Mutating a nanobody against a HicB-like antitoxin

The target was a HicB-like antitoxin domain-containing protein from Desulfobacteria: MQRNADDYAALPYRVEITAIAQEEGGGYLARLPQFGRLGILGDGETPEEALRELEAAKRERFAEYLAEERAIPEPET

The starting nanobody, numbered sequentially rather than by an antibody scheme, was: DVQLQASGGGSVQAGGSLRLSCVASQNISKLYLMGWYRQVPGSQRERVALIWDDETDYAGSVEGRFTISRDNAKNSIYLQMNNLKPEDSAVYYCRARSIRAYWGQGTQVTVSS

All structures and binding effects described here were predicted by computation, not measured.

Carrying Leu33Gly and Arg97Tyr, the binder was predicted to bind more weakly than the starting design, which stayed the running best. Its Leu33 in CDR1 had rested against target Leu41 and Asp43, while Arg97 in CDR3 formed a salt bridge with that aspartate. Glycine made no lasting contact, and tyrosine touched both residues but had no charge to offer. The binder also shifted position.

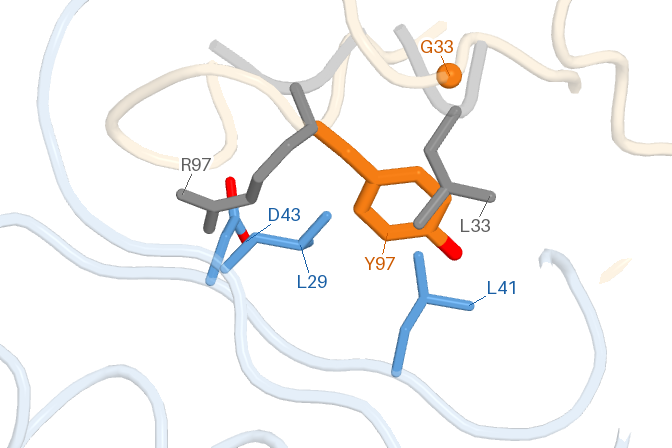
Leu33Gly and Arg97Tyr near target Leu29, Leu41 and Asp43, with the old binder laid onto the new pose, old side chains gray, new ones orange and target residues blue. Dashes in these pictures mark polar contacts in a single prediction; the text follows the consensus of the predictions, so the two can differ.

Predicted binding after Lys30Arg and Glu55Asp was better, making this variant the running best. In CDR1, lysine had only grazed the target's Glu23–Gly25 loop, whereas arginine hydrogen-bonded to the backbone of target Gln22. In CDR2, the shorter aspartate kept the salt bridge to target Arg37 and added contact with Leu38. Either mutation could have helped.

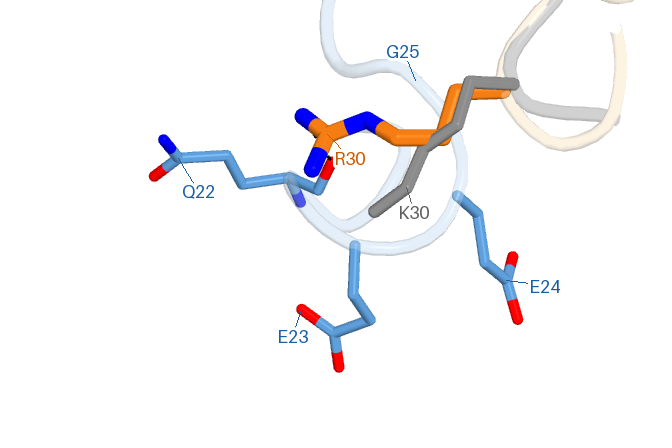
Lys30Arg beside target Gln22, Glu23, Glu24 and Gly25.

The Ser98Thr variant had sharply decreased predicted affinity and was dropped. The binder's Ser98, in CDR3, had hydrogen-bonded to the backbone of target Gly25, but threonine only brushed the loop. Threonine also has a hydroxyl, so its extra methyl group may have prevented the right geometry.

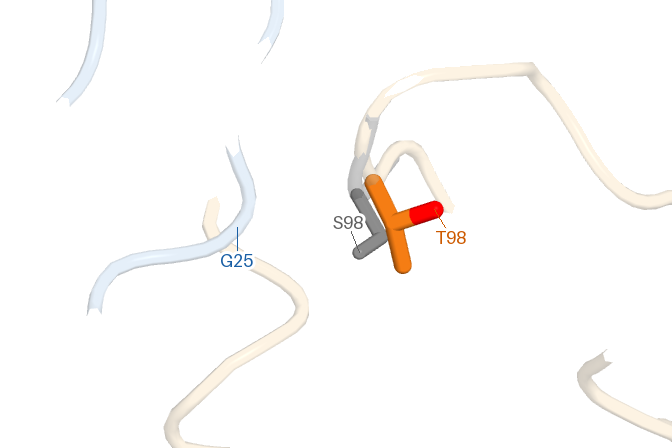
Ser98Thr beside target Gly25.

Leu50Tyr with Ser98Thr probably made a much worse binder, by prediction, and was also discarded. In CDR2, tyrosine reached target Leu41 where leucine had skimmed Leu38, but the binder's Leu33 lost its hold on Leu41 and Asp43. Threonine again missed the hydrogen bond to target Gly25, and tyrosine evidently did not compensate.

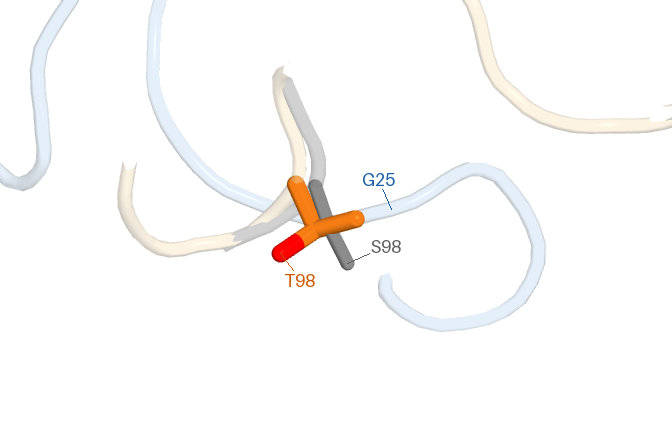
Ser98Thr, from the variant with Leu50Tyr, beside target Gly25.

With Leu33Ile and Arg97Gly, the modelled interaction was far weaker than that of the running best, which stood. Isoleucine met target Leu29 and Leu38 instead of Leu41 and Asp43, and glycine gave up the salt bridge to Asp43. As in the first variant, changing these two positions moved the binder, suggesting that together they anchored it to the target's strands.

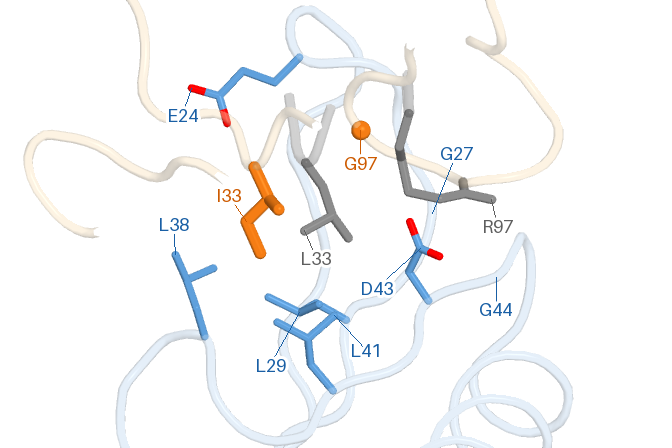
Leu33Ile and Arg97Gly among target Leu29, Leu38, Leu41, Asp43 and Gly44.

Binding after Ser98Gly was computed to be worse, so serine stayed. Glycine lost the hydrogen bond to target Gly25, and the binder's Tyr32 lost its bond to the Gly26 backbone. Since glycine adds no bulk, the serine hydroxyl itself seemed to matter.

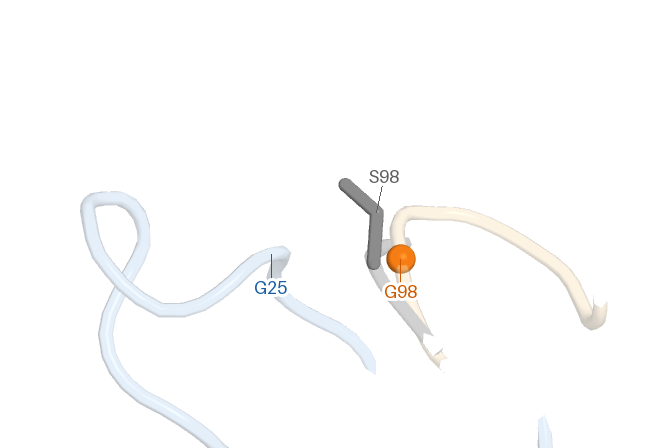
Ser98Gly beside target Gly25.

The variant with Ile51Arg and Asp57Ala, both in CDR2, showed decreased predicted affinity and was set aside. Arginine, like isoleucine, hardly reached target Leu38. Alanine kept aspartate's contact with Leu38 but lost the salt bridge to target Arg61, and the framework's Arg47 lost its packing against Arg61. Which mutation did the harm was unclear.

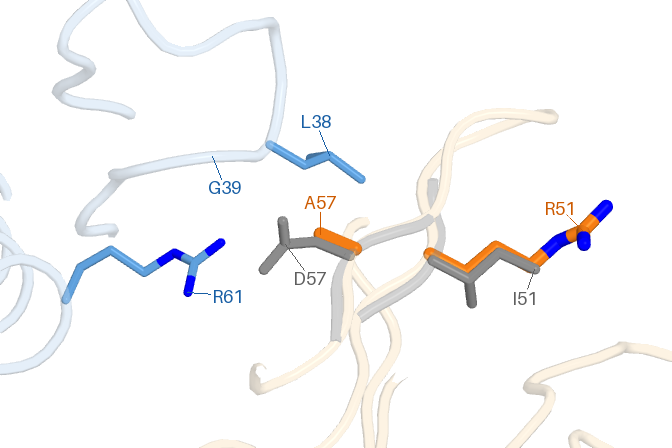
Ile51Arg and Asp57Ala near target Leu38, Gly39 and Arg61.

Ile99Arg gave what the prediction called a better binder, and it became the running best. This CDR3 position kept its backbone-to-backbone hydrogen bond with target Gly25. The new contacts arose elsewhere, with the binder's Arg30 bonding to the backbone of target Glu23 and its Arg97 to that of Gly44. Extra positive charge may also have suited this acidic surface.

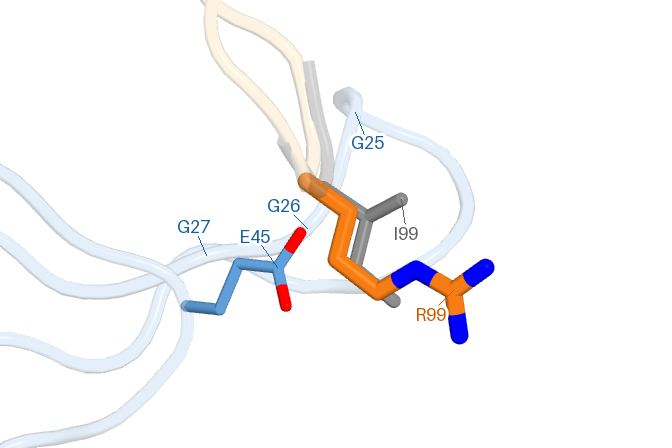
Ile99Arg near target Gly25, Gly26, Gly27 and Glu45.

Carrying Arg30Asp and Ile51Tyr, the binder was expected to hold the target far more weakly, and neither mutation was kept. Arg30 had lain along target Glu23, Glu24 and Gly25, while aspartate made no stable contact, plausibly repelled by the glutamates. Tyrosine lost even isoleucine's faint touch on target Leu38, and the binder's Ser98 lost its bond to Gly25.

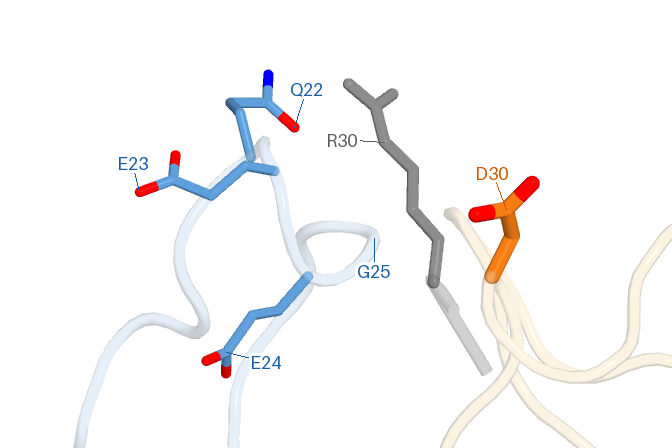
Arg30Asp near target Gln22, Glu23, Glu24 and Gly25.

Modelled binding after Ser98His and Arg99Gly was much worse, leaving the running best unchanged. Histidine hydrogen-bonded to the backbone of target Glu24 rather than Gly25. Glycine preserved the backbone bond at position 99 but removed a positive charge, and the binder's Arg30 lost contact with target Glu23 and Gly25.

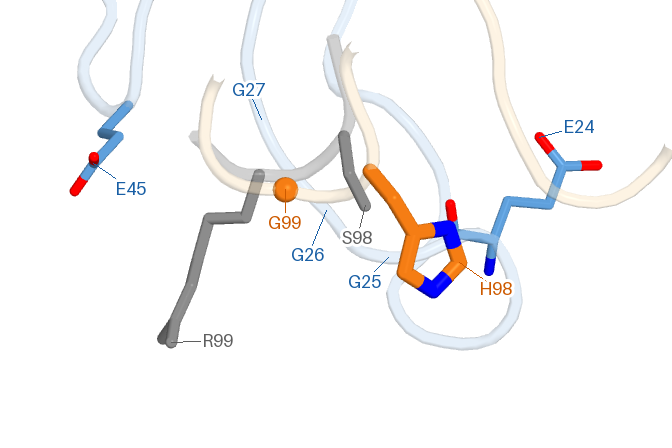
Ser98His and Arg99Gly near target Glu24, Gly25, Gly26 and Glu45.

For the variant with Tyr32Trp and Asp55Ser, predicted affinity increased, and it took over as the running best. In CDR1, tyrosine had touched target Ile20 and Gly25 and bonded to the Gly26 backbone, while tryptophan only skimmed the loop. Serine replaced the salt bridge to target Arg37 with a hydrogen bond. Those changes hardly explained a gain, but CDR1's contacts had rearranged. The binder's Arg30 let go of target Glu23 and Gly25, while its Ser29 bonded to target Glu24 and its Leu31 settled against Ile20 and Glu24.

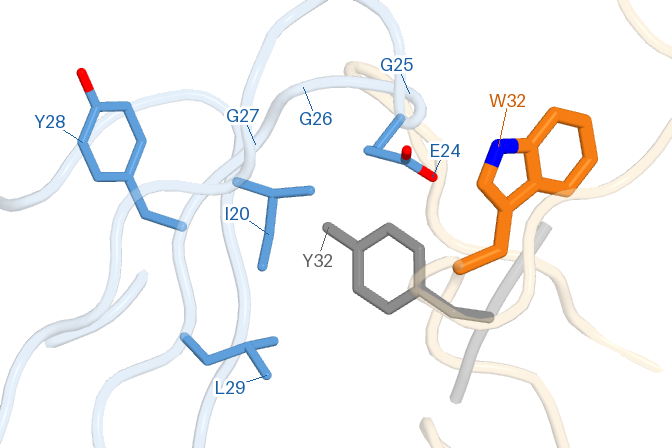
Tyr32Trp near target Ile20, Glu24, Gly25 and Gly26.

Trp52Glu with Asp57Glu was predicted to be a much poorer binder and was rejected. The binder's Trp52, in CDR2, had spread across target Ile20, Leu29, Arg31, Arg37 and Leu38. Glutamate there formed salt bridges with both arginines but abandoned Ile20 and Leu29, and the binder's Asp53 lost its bridge to Arg37. Glu57 still paired with target Arg61, so the missing aromatic ring was the likelier cause.

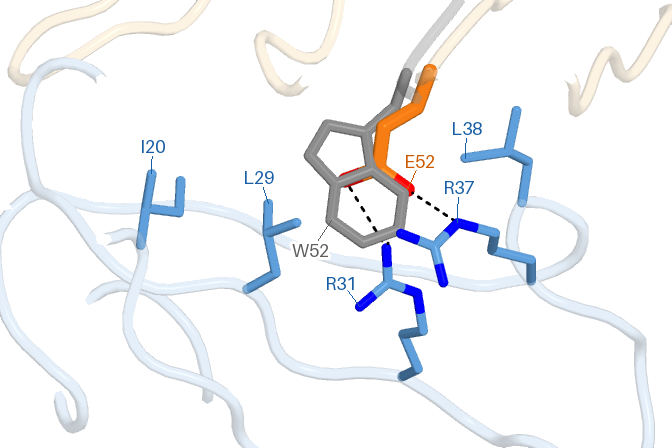
Trp52Glu among target Ile20, Leu29, Arg31, Arg37 and Leu38.

With Asp53Gly, the computed interaction was weaker, and the aspartate was retained. This CDR2 residue had formed a salt bridge with target Arg37, whereas glycine made no persistent contact. That charge pair appeared useful, although the binder's Ser98 also lost its bond to target Gly25.

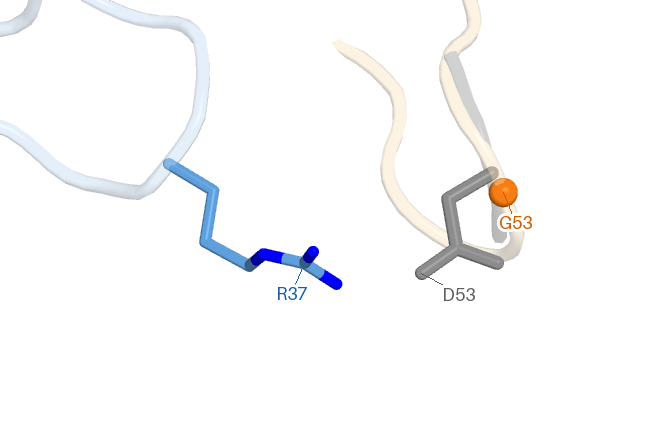
Asp53Gly beside target Arg37.

Binding after Leu33His and Arg95Lys was predicted to be far worse, so both were left behind. In CDR3, lysine preserved arginine's salt bridge to target Asp43. The more polar histidine made only glancing contact where leucine had fitted against target Leu29, Leu41 and Asp43, and the binder's Ser29 and Leu31 released the Glu24 loop. Lost hydrophobic packing was a plausible cause, though neither mutation was tested alone.

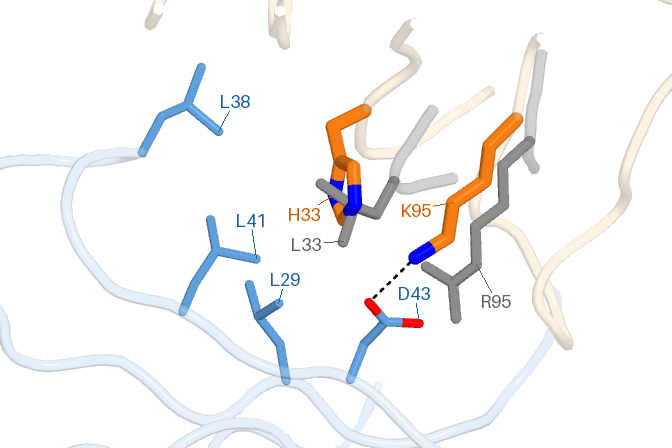
Leu33His and Arg95Lys near target Leu29, Leu38, Leu41 and Asp43.

The variant with Arg97Val and Arg99Ile showed a large drop in predicted affinity and was not kept. In the running best, Arg97 formed salt bridges with target Asp43 and Glu49, and Arg99 now paired with Glu45. Valine merely touched Asp43, and isoleucine touched Gly25 without the backbone bond. The binder's Arg100 picked up Glu45, but apparently could not replace the lost arginines.

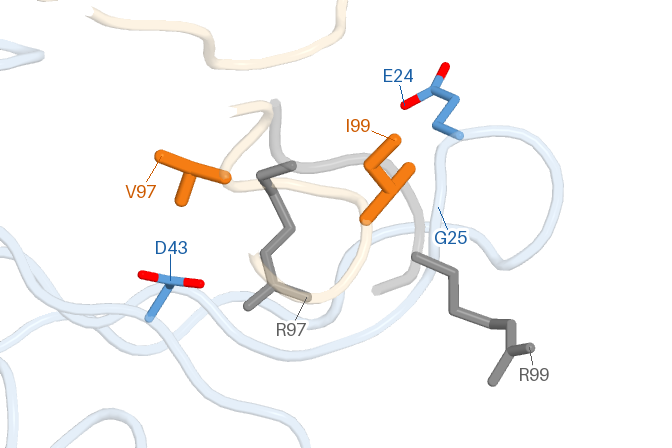
Arg97Val and Arg99Ile near target Glu24, Gly25 and Asp43, with the old binder laid onto the new pose.

Arg95Tyr probably made a far worse binder, according to the prediction, so arginine remained. Tyrosine reduced the salt bridge with target Asp43 to a hydrogen bond, and the binder's Ser29 and Leu31 again released the loop. A neutral donor seemed a poor substitute for a positive charge here.

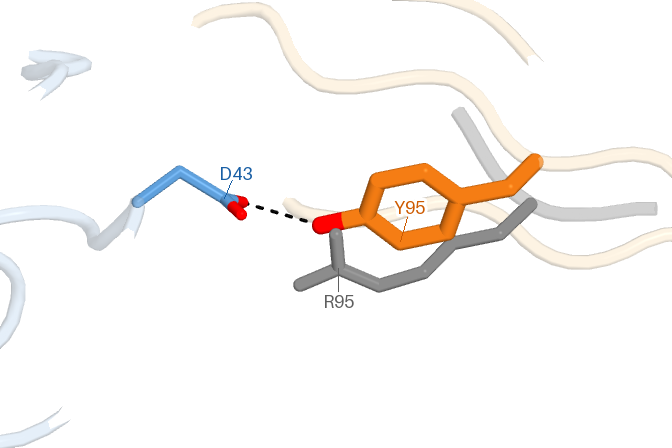
Arg95Tyr beside target Asp43.

Carrying Asp57Gly, the binder was predicted to roughly match the running best, which was retained. Glycine lost the salt bridge to target Arg61 and most contact with Leu38, while CDR1 traded its Ser29 and Leu31 contacts for others through Arg30 and Trp32. The bridge thus looked dispensable, casting suspicion on Ile51Arg in the earlier pairing with Asp57Ala.

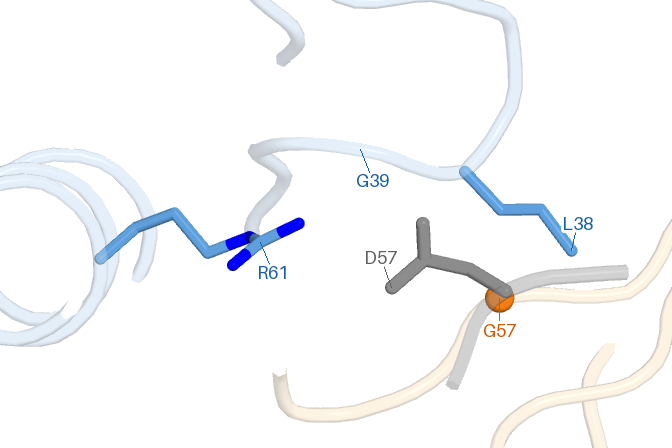
Asp57Gly near target Leu38, Gly39 and Arg61.

The best design overall carried Lys30Arg, Tyr32Trp, Glu55Ser (by way of aspartate) and Ile99Arg. It had a confidently modelled interface and was predicted to bind far better than the start: DVQLQASGGGSVQAGGSLRLSCVASQNISRLWLMGWYRQVPGSQRERVALIWDDSTDYAGSVEGRFTISRDNAKNSIYLQMNNLKPEDSAVYYCRARSRRAYWGQGTQVTVSS

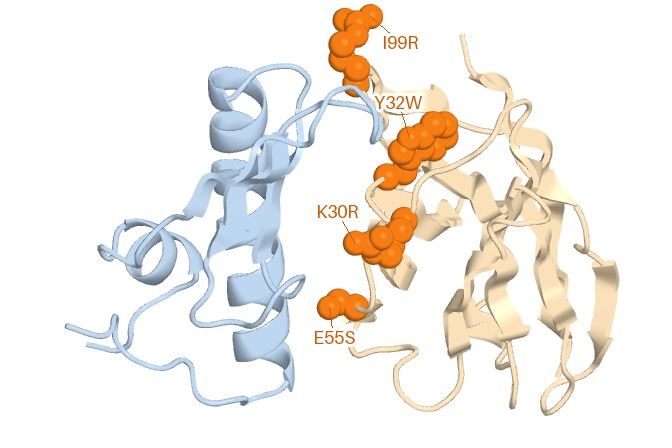
The final complex, with the target pale blue, the binder pale orange and side chains that differ from the start as orange spheres.

Against this target, the predictions favored positive CDR3 side chains at binder positions 95, 97 and 99, facing target Asp43, Glu49 and Glu45, and serine at 98 to bond to the target's Gly25 backbone. They also favored leucine at binder position 33 against target Leu29 and Leu41, tryptophan at 52 over Ile20, Leu29 and Leu38, and aspartate at 53 opposite Arg37, though the evidence for 33, 52 and 97 came only from paired mutations. Binder positions 55 and 57 could do without their salt bridges, and CDR1 could meet the Glu24 loop in more than one way. The predictions argued against removing the CDR3 arginines, replacing Ser98 even with threonine and, less certainly, placing an acid at binder position 30 or trading hydrophobic contact for polar pairs.